# A nanobody against an alphaproteobacterial DsbA

A single arginine stands out from the surface considered here, the only positively charged side chain among glutamates, glutamines and a largely helical stretch of nonpolar residues. It belongs to the target, a DsbA family protein from Alphaproteobacteria, possibly one domain of a longer chain. The binder is a nanobody of 118 residues. All structures and changes in binding described here are predictions from a computational model, and none has been measured.

Target sequence: MTIVEFFDPSCEACRAFYPLVKQMMTQTGNDVRLVLRYTVFHEGSDDAVRILEAARKQNLFEPVLEAILEQQPVWADHGRPDLEKAWQIAAMAGLDVEQGKKDAASPAIDNILAQDMADVQANNVKQTPTFFVNEKPLTEFSPQGLFTLVKAEIDASKAGS

Starting nanobody: QVQLVESGGGLVQPGGSLRLSCAASGFTFRTAWMNWYRQVPGQGLEWVTSIFDDGTKFYADSVKGRFTVSRDNPKSTVSLQMNSLKPEDTGVYYCMAFTRGTGLEPHWGQGTQVTVSS

Predicted structure:
């Protein structure tokens, strides 16, 4: 079964929620796949996405994502993000920054951002994080609501296996 | 006005125990999702544990089996029992609340220092 999360690397709620989503997936027996969709609502979030896509090319997406979110207050200033610190955080998570900066300039990332933002509009996403579980929108916007919906969908899929 | 006040930090030997407390006010505590985070020296803020309004609990792998989170809704408090403490548990521990509303709004306490040292 699939959780889709529309998230913004600069969103404090996204930062706080991410480890809980990972723990919920573990507690539900690892039948759950998490799909992240970029939602660029803050200044500098598009540049943070470029760091994450560079990390994906180096097979470091999850470690770099975790570091970027954990250290979000260091780089995600309210009015002006500090992207050099974001790159340093990625480097501490293992990213080759010299190669990463070259990869982050790829036009392919422009296409990813455009597609994800088109999906934000098509799904009427107005805040982050926003969740869908097996294409069902989370309407009870709370951690309890997400856990309940995920468990219900896992139970339904076991009945059909 | 939301307030979260942590207490119970201190200096403890490796293998020792501490109990942290977080006193909450200014919001409906019984429906809030309560969390503990820690700031380890030279590192970012790390999630430690969460407890939902229905009492469901989640723990980071690094603390599982050693730490226990609990809540007392009549007293509007959340507690963290920390057993078998290690030097790597050293840090400033923050209480955080998500409140129910139109969106998730994190509210942070001031922190309490925990030092695990021989």
């Amino acid at each position: 079964m699939t959780i889709v999360e529309f998230f913004d690397p600069s969103c404090e709620a996204c930062r706080a929620f991410y480890p809980l989503v990972k723990q919920m997936m573990t507690q539900t027996g690892n039948d759950v796949r998490l799909v992240l969709r970029y939602t660029v609502f803050h200044e500098g979030s598009d540049d943070a996405v470029r760091i994450l896509e560079a990390a994906r090319k180096q097979n470091l997406f999850e470690p770099v994502l975790e570091a970027i979110l954990e250290q979000q207050p260091v780089w995600a200033d309210h009015g002006r993000p500090d992207l050099e610190k974001a790159w340093q955080i990625a480097a501490m998570a293992g990213l080759d920054v010299e190669q990463g900066k070259k990869d982050a300039a790829s036009p392919a990332i422009d296409n990813i951002l455009a597609q994800d933002m088109a999906d934000v509009q098509a799904n009427n996403v107005k805040q982050t994080p926003t969740f869908f579980v097996n294409e069902k929108p989370l309407t009870e916007f709370s951690p309890q609501g997400l856990f309940t919906l995920v468990k219900a969908e896992i139970d339904a899929s076991k009945a059909g296996s | 006005q939301v307030q979260l006040v942590e207490s119970g930090g201190g200096l403890v030997q490796p293998g020792g125990s501490l109990r942290l407390s977080c006193a909450a006010s200014g919001f409906t505590f019984r429906t809030a999702w309560m969390n503990w985070y820690r700031q380890v020296p030279g590192q970012g803020l790390e999630w430690v544990t969460s407890i939902f309004d229905d009492g469901t609990k989640f723990y980071a792998d690094s603390v599982k089996g050693r730490f226990t989170v609990s809540r007392d809704n009549p007293k509007s408090t959340v507690s963290l029992q920390m057993n078998s403490l290690k030097p790597e548990d050293t840090g400033v521990y923050y209480c955080m609340a998500f409140t129910r509303g139109t969106g998730l709004e994190p509210h942070w306490g001031q922190g309490t220092q925990v030092t695990v040292s021989s």

Residues are numbered sequentially along each chain, without an antibody numbering scheme. Substitutions are always in the binder, and the partners they touch are in the target. Each candidate is made from the running best and compared with it.

## The binder's loops and the rim of the site

The first candidate changes Asp53 to Val in CDR2 and Leu104 to Thr in CDR3. Neither original residue has assignable contacts, because the starting nanobody cannot be placed reliably on the target. The pair is predicted to improve binding greatly and becomes the running best. Thr104 now rests against the target's Phe141, while Val53 only grazes Gln144. Removing a charge from one loop or adding a small polar side chain to the other may help the binder settle, but the two effects cannot be separated.

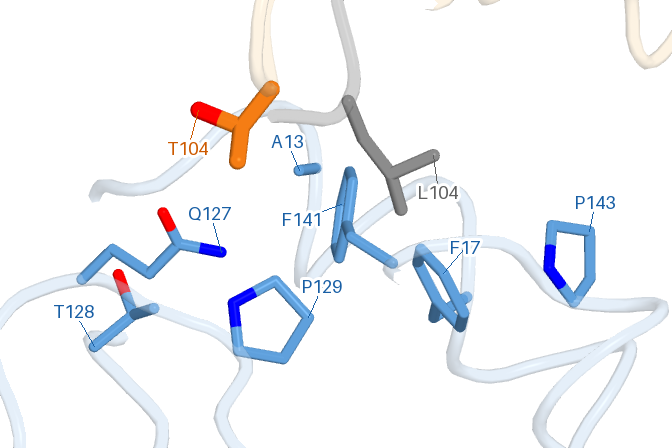
Leu104 to Thr near the target's Ala13, Gln127 and Phe141, with the old side chain in gray, the new one in orange and target residues in blue. Only one of the repeated predictions is pictured each time, with dashes for its possible hydrogen bonds; the text counts only contacts that most of the models share.

The next candidate takes Phe58 to Ile and Tyr59 to Trp, both in CDR2. Phe58 lies across the target's Leu20, Gln23, Met24, Gln27 and Phe147, whereas Tyr59 only brushes Gln23. Together they are predicted to impair binding severely, and the running best stands. The complex no longer has a dependable pose. Losing a broad ring over so many partners is a plausible cause, although the bulkier Trp59 may contribute.

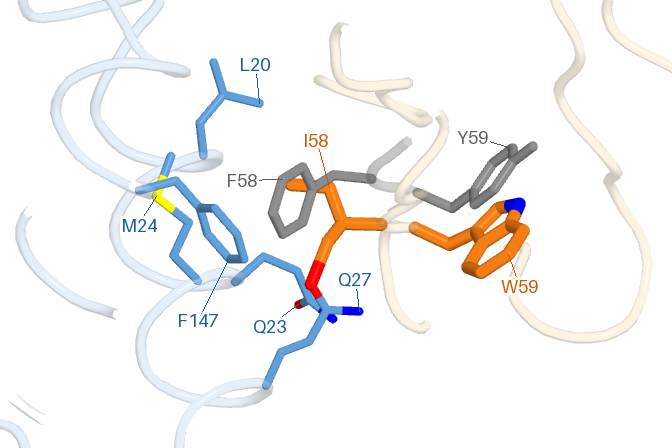
Phe58 to Ile and Tyr59 to Trp, with the target's Leu20, Gln23, Met24, Gln27 and Phe147.

Arg30 to Ser in CDR1 comes together with Gly101 to Ser in CDR3. Neither position holds a steady contact with the target. Binding is predicted to improve, and both serines are carried forward. They make no steady contacts either, and the binder's Leu45 loses its contact with the target's Arg15, so the contacts do not explain the gain.

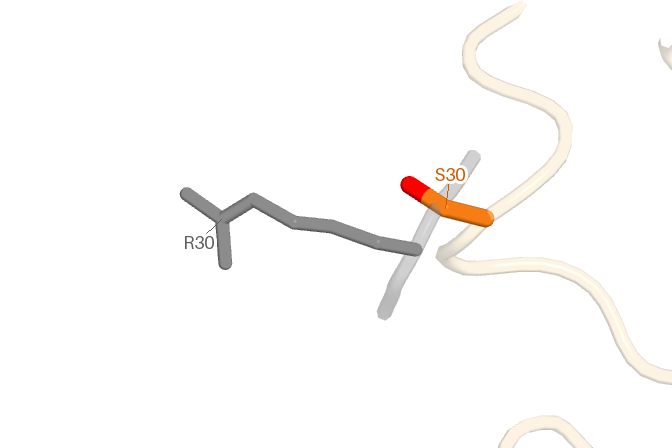
Arg30 to Ser, with no target residue near enough to be drawn.

## The nonpolar patch around Leu20

Phe52 to Leu alters a CDR2 residue that touches the target's Leu20, Met24, Pro143 and Gln144. This substitution is predicted to improve binding and joins the running best. Leucine keeps only Pro143 and Gln144, while the binder's Leu45 gains a contact with Pro73 elsewhere. A smaller side chain that is still hydrophobic may let the whole nanobody seat more comfortably.

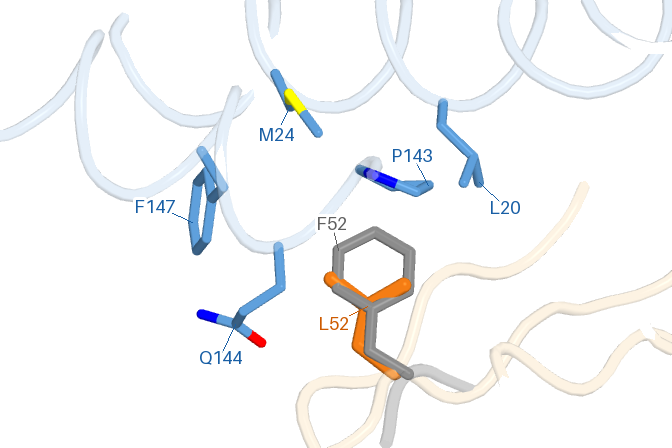
Phe52 to Leu among the target's Leu20, Met24, Pro143, Gln144 and Phe147.

Another candidate combines Phe58 to Leu with Pro106 to Gly. Phe58 covers Leu20, Gln23, Met24 and Gln27 of the target, and Pro106 in CDR3 leans on Glu12. The pair is predicted to impair binding sharply and is dropped. Leu58 reaches only Leu20 and Phe147, and Gly106 makes a backbone hydrogen bond to Glu12. The binder's Leu52 gains Phe147 and its Trp108 bonds to Glu12, but its Asp54 loses a hydrogen bond to Gln144. Reduced coverage at position 58 or a looser CDR3 could account for the result.

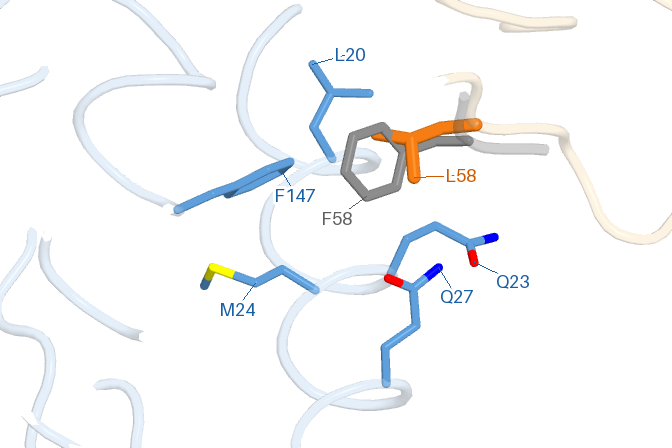
Phe58 to Leu beside the target's Leu20, Gln23, Met24, Gln27 and Phe147.

Trp33 to Met replaces a CDR1 ring that sits against the target's Ala16, Phe17, Leu20 and Pro143. A large predicted impairment of binding follows, so tryptophan stays. With methionine, the model finds no convincing placement for the nanobody. The wide, rigid indole probably bridges these nonpolar residues in a way that a slender, flexible chain cannot.

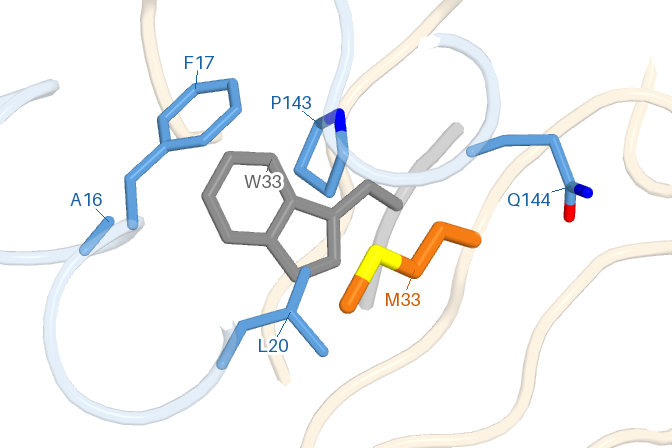
Trp33 to Met, with the target's Ala16, Phe17, Leu20 and Pro143.

## CDR3 beside Glu12 and Arg15

At the base of CDR3, Met96 to Leu changes a residue that only skims the target's Ala16. The candidate is predicted to improve binding and becomes the running best. Leu96 itself makes just a glancing contact with Arg15. Elsewhere, the binder's Leu52 gains Phe147 and Trp108 hydrogen-bonds to Glu12, while Phe58 loses Met24 and Lys64 loses a hydrogen bond to Qln23's side of the helix, namely to Gln23 itself. The benefit may come from a small resettling of the interface, since the local contact explains little.

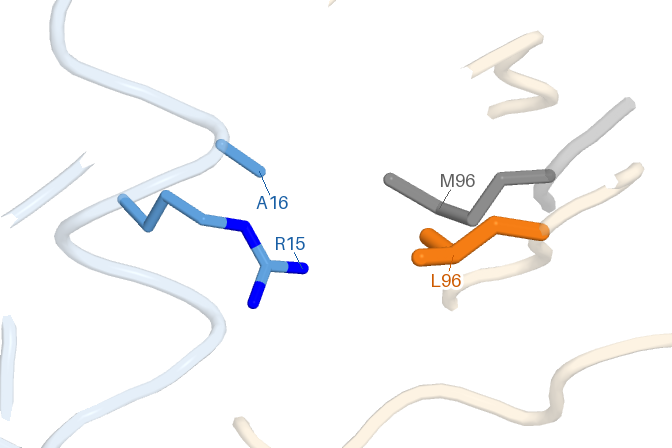
Met96 to Leu next to the target's Arg15 and Ala16.

Leu96 to Tyr puts an aromatic ring where leucine lightly touches Arg15. It is predicted to impair binding, and leucine remains in the running best. Tyr96 does hydrogen-bond to Arg15, and the binder's Thr56 and Phe58 pick up contacts. However, Leu52 loses Phe147, Thr104 loses its packing against Ala13, and Trp108 loses its bond to Glu12. The ring's bulk probably shifts the binder at a cost that the new hydrogen bond does not repay.

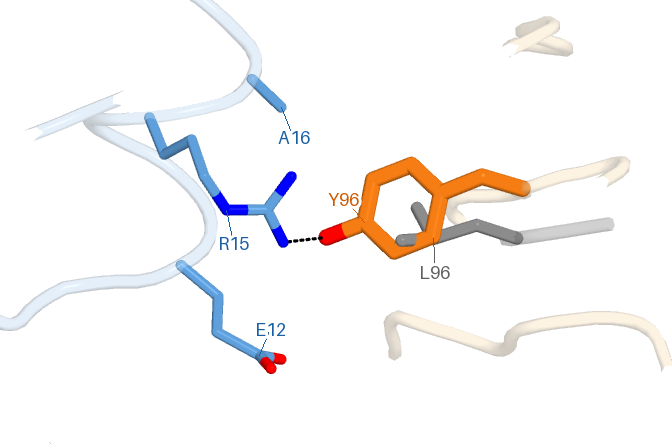
Leu96 to Tyr, with the target's Glu12, Arg15 and Ala16.

Pro106 to Tyr tests the proline that rests against the target's Glu12. On its own, this substitution is predicted to impair binding heavily, and it is not kept. No reliable pose remains. Proline is compact and restricts the backbone, so it may hold CDR3 in a shape that neither tyrosine nor the earlier glycine preserves.

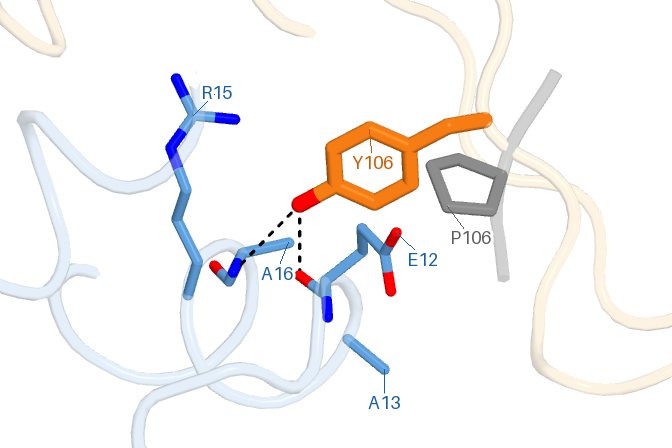
Pro106 to Tyr near the target's Glu12, Ala13, Arg15 and Ala16.

## Across the site from Gln144 to Ala13

Trp33 to Ile is paired with Asp54 to His. Trp33 spans the target's Ala16, Phe17, Leu20 and Pro143, and Asp54 in CDR2 lies against Gln144, with hydrogen bonds that include one through the backbone. Binding is predicted to be greatly impaired, leaving the running best unchanged. The binder's position becomes uncertain. The earlier methionine result suggests that losing the indole could be enough, so little can be concluded about His54.

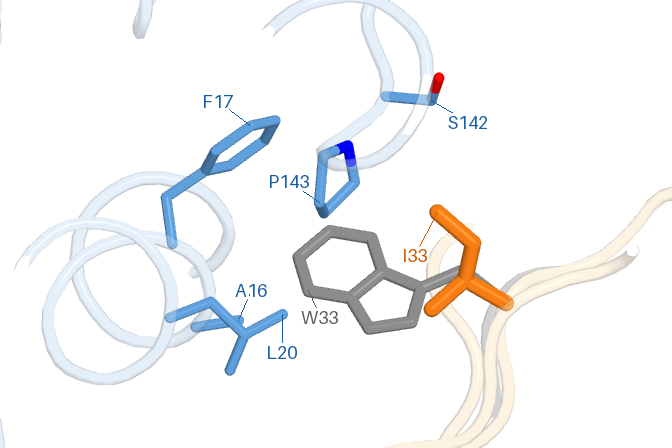
Trp33 to Ile, laid onto the earlier design's pose, with the target's Ala16, Phe17, Leu20 and Pro143.

Leu52 to Met and Asp54 to Glu are both chemically conservative. Leu52 touches the target's Pro143, Gln144 and Phe147, and Asp54 hydrogen-bonds to Gln144. The combination is predicted to impair binding markedly and is set aside. Met52 retains only Pro143, and Glu54 still touches Gln144 but without the hydrogen bonds. This corner seems sensitive to side-chain length and shape, though either substitution could be responsible.

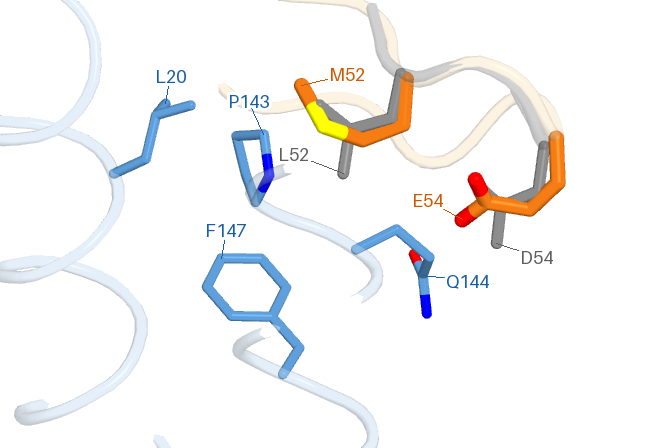
Leu52 to Met and Asp54 to Glu beside the target's Pro143, Gln144 and Phe147.

Phe98 to Leu removes a CDR3 ring that lies over the target's Glu12, Ala13 and Ala16. The model predicts that this strongly impairs binding, and phenylalanine is retained. The variant has no well-defined pose. Alanines leave a shallow, open face on a helix, which a flat ring probably covers better than a branched chain does.

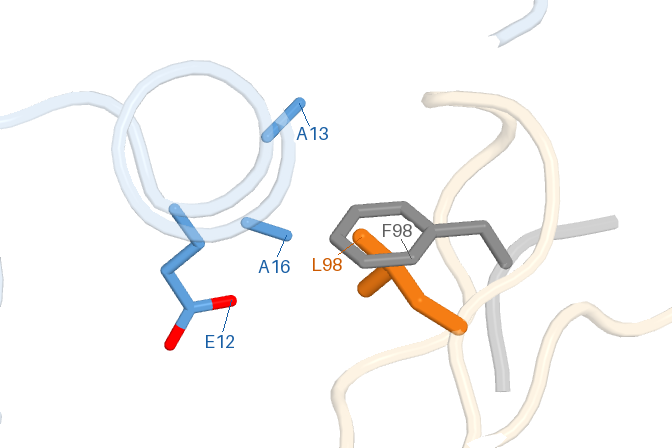
Phe98 to Leu, with the target's Glu12, Ala13 and Ala16.

Thr104 to Ile exchanges a hydroxyl for a larger nonpolar group. In the running best, Thr104 touches the target's Ala13 and Gln127, and its backbone hydrogen-bonds to that of Ala13. Isoleucine is predicted to impair binding substantially and is not adopted. It still touches Ala13, but the backbone bond and the Gln127 contact disappear. A small polar residue may let the loop approach more closely, which would also fit the gain when threonine replaced leucine in the first pair.

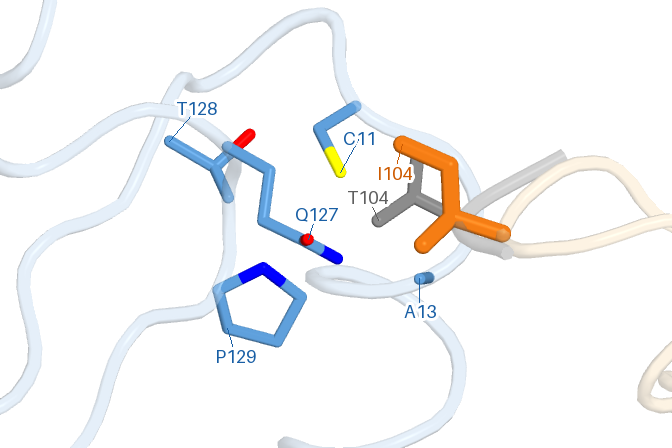
Thr104 to Ile near the target's Cys11, Ala13, Gln127 and Thr128.

Phe98 to Tyr adds just a hydroxyl to the ring over Glu12, Ala13 and Ala16. Binding is predicted to be severely impaired, so Phe98 stays. Tyr98 hydrogen-bonds to Arg15 and to the backbone of Glu12, but of the original packing only Ala16 remains. The binder's Trp33 also loses Leu20, and Trp108 loses its bond to Glu12. Satisfying the hydroxyl seems to draw the ring out of place. Together with the leucine result, this points to a need for an unadorned aromatic ring.

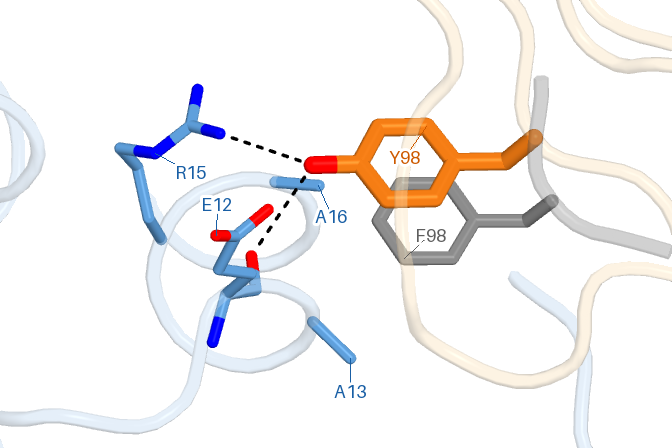
Phe98 to Tyr, with the target's Glu12, Ala13, Arg15 and Ala16.

Leu52 to Gln introduces an amide where leucine meets the target's Pro143, Gln144 and Phe147. This too is predicted to impair binding greatly, and leucine is kept. The nanobody can no longer be placed with confidence. A polar group is probably a poor match for the proline and phenylalanine rings, and the earlier gain over Phe52 suggests that moderate size matters as well.

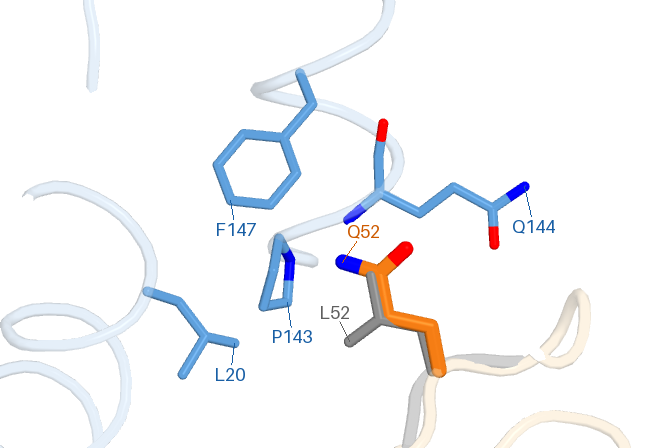
Leu52 to Gln, laid onto the earlier design's pose, with the target's Pro143, Gln144 and Phe147.

## Along the helix from Arg15 to Met24

Leu96 to Glu places a negative charge where leucine grazes the target's Arg15. The substitution is predicted to improve binding and enters the running best. Glu96 forms a salt bridge with Arg15, and the binder's Trp108 now lies against the same arginine, giving up its bond to Glu12. Leu52 and Phe58 both lose Phe147. The charge pairing probably outweighs these losses, and glutamate reaches the arginine without the bulk of tyrosine.

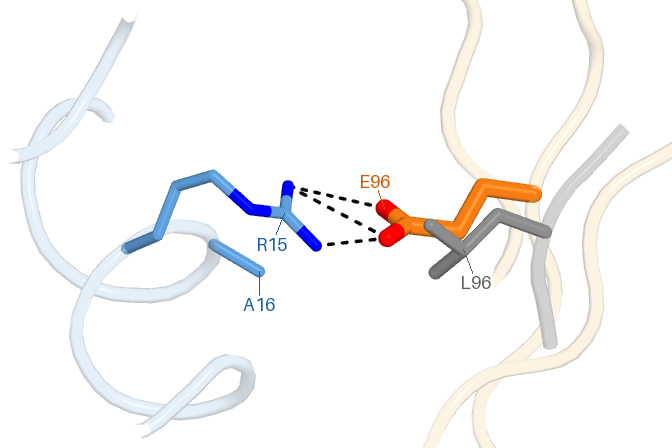
Leu96 to Glu next to the target's Arg15 and Ala16.

Tyr59 to Lys changes a residue whose backbone hydrogen-bonds to the target's Gln23. Predicted binding is essentially unchanged, and the running best keeps tyrosine. Lys59 makes the same bond. A contact made through the main chain is likely to tolerate quite different side chains.

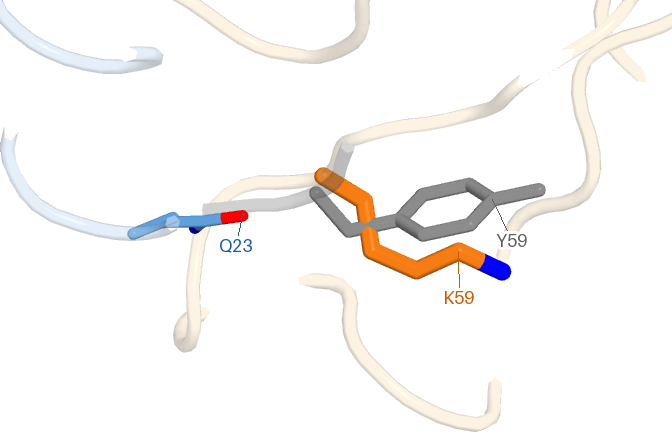
Tyr59 to Lys beside the target's Gln23.

Leu52 to Thr is combined with Phe58 to Met. Leu52 touches the target's Pro143 and Gln144, while Phe58 covers Leu20, Gln23 and Met24. The two are predicted to impair binding by a wide margin and are discarded. Thr52 scarcely reaches its two partners, and Met58 keeps Leu20 and Gln23 but trades Met24 for Phe147. Poorer packing at either position could explain the result.

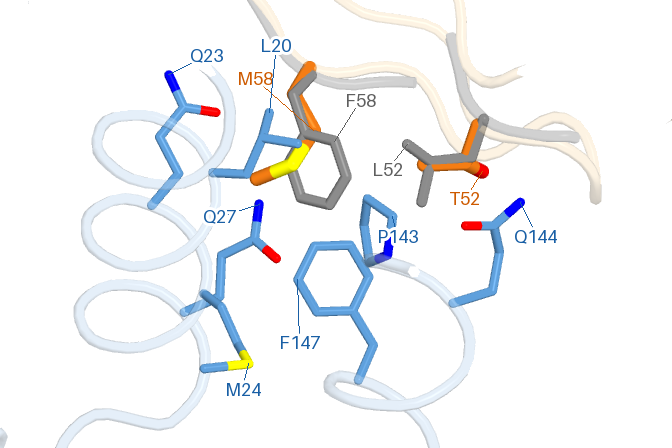
Phe58 to Met and Leu52 to Thr, with the target's Leu20, Gln23, Met24, Pro143, Gln144 and Phe147.

## The interface as a whole

The best design overall is the candidate that introduced Glu96. It carries Arg30 to Ser, Phe52 to Leu, Asp53 to Val, Met96 to Glu, Gly101 to Ser and Leu104 to Thr. It is predicted to bind far better than the starting nanobody, and its interface is modelled with confidence.

Final nanobody: QVQLVESGGGLVQPGGSLRLSCAASGFTFSTAWMNWYRQVPGQGLEWVTSILVDGTKFYADSVKGRFTVSRDNPKSTVSLQMNSLKPEDTGVYYCEAFTRSTGTEPHWGQGTQVTVSS

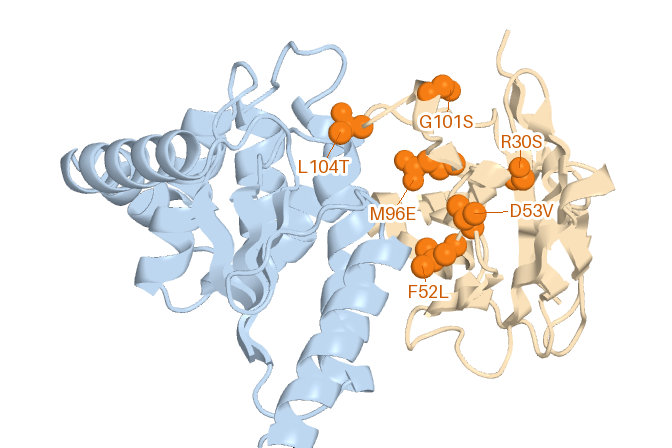
The final complex, with the target in pale blue, the binder in pale orange and the side chains that differ from the start as orange spheres.

The predictions favor a binder that lays aromatic rings along the target's exposed helix: Trp33 over Ala16, Phe17, Leu20 and Pro143, and Phe98 over Glu12, Ala13 and Ala16. Phe58 over Leu20, Gln23 and Met24 appears to belong with them, although it is never changed alone. The framework extends this surface, with the binder's Trp47 against Pro19, Leu20 and Gln23, and Leu45 against Pro73.

Around this core, the model prefers a medium-sized hydrophobic leucine at position 52 against Pro143 and Gln144, a small polar threonine at 104 beside Ala13, and a rigid proline at 106 beside Glu12. The target's Arg15 is best met by a carboxylate at 96, accompanied by a hydrogen bond from the binder's Tyr37 and packing from Trp108. Asp54 is worth keeping near Gln144, on the evidence of paired substitutions only, while position 59 accepts lysine as readily as tyrosine. The binder's Glu105 remains close to the like-charged Glu12 and is untested.

The predictions argue against replacing the central rings with nonaromatic chains, putting a polar residue at 52, or adding bulk at 104 or 106. They also argue against tyrosine at 96 or 98, where a new hydrogen bond to Arg15 comes with lost packing elsewhere.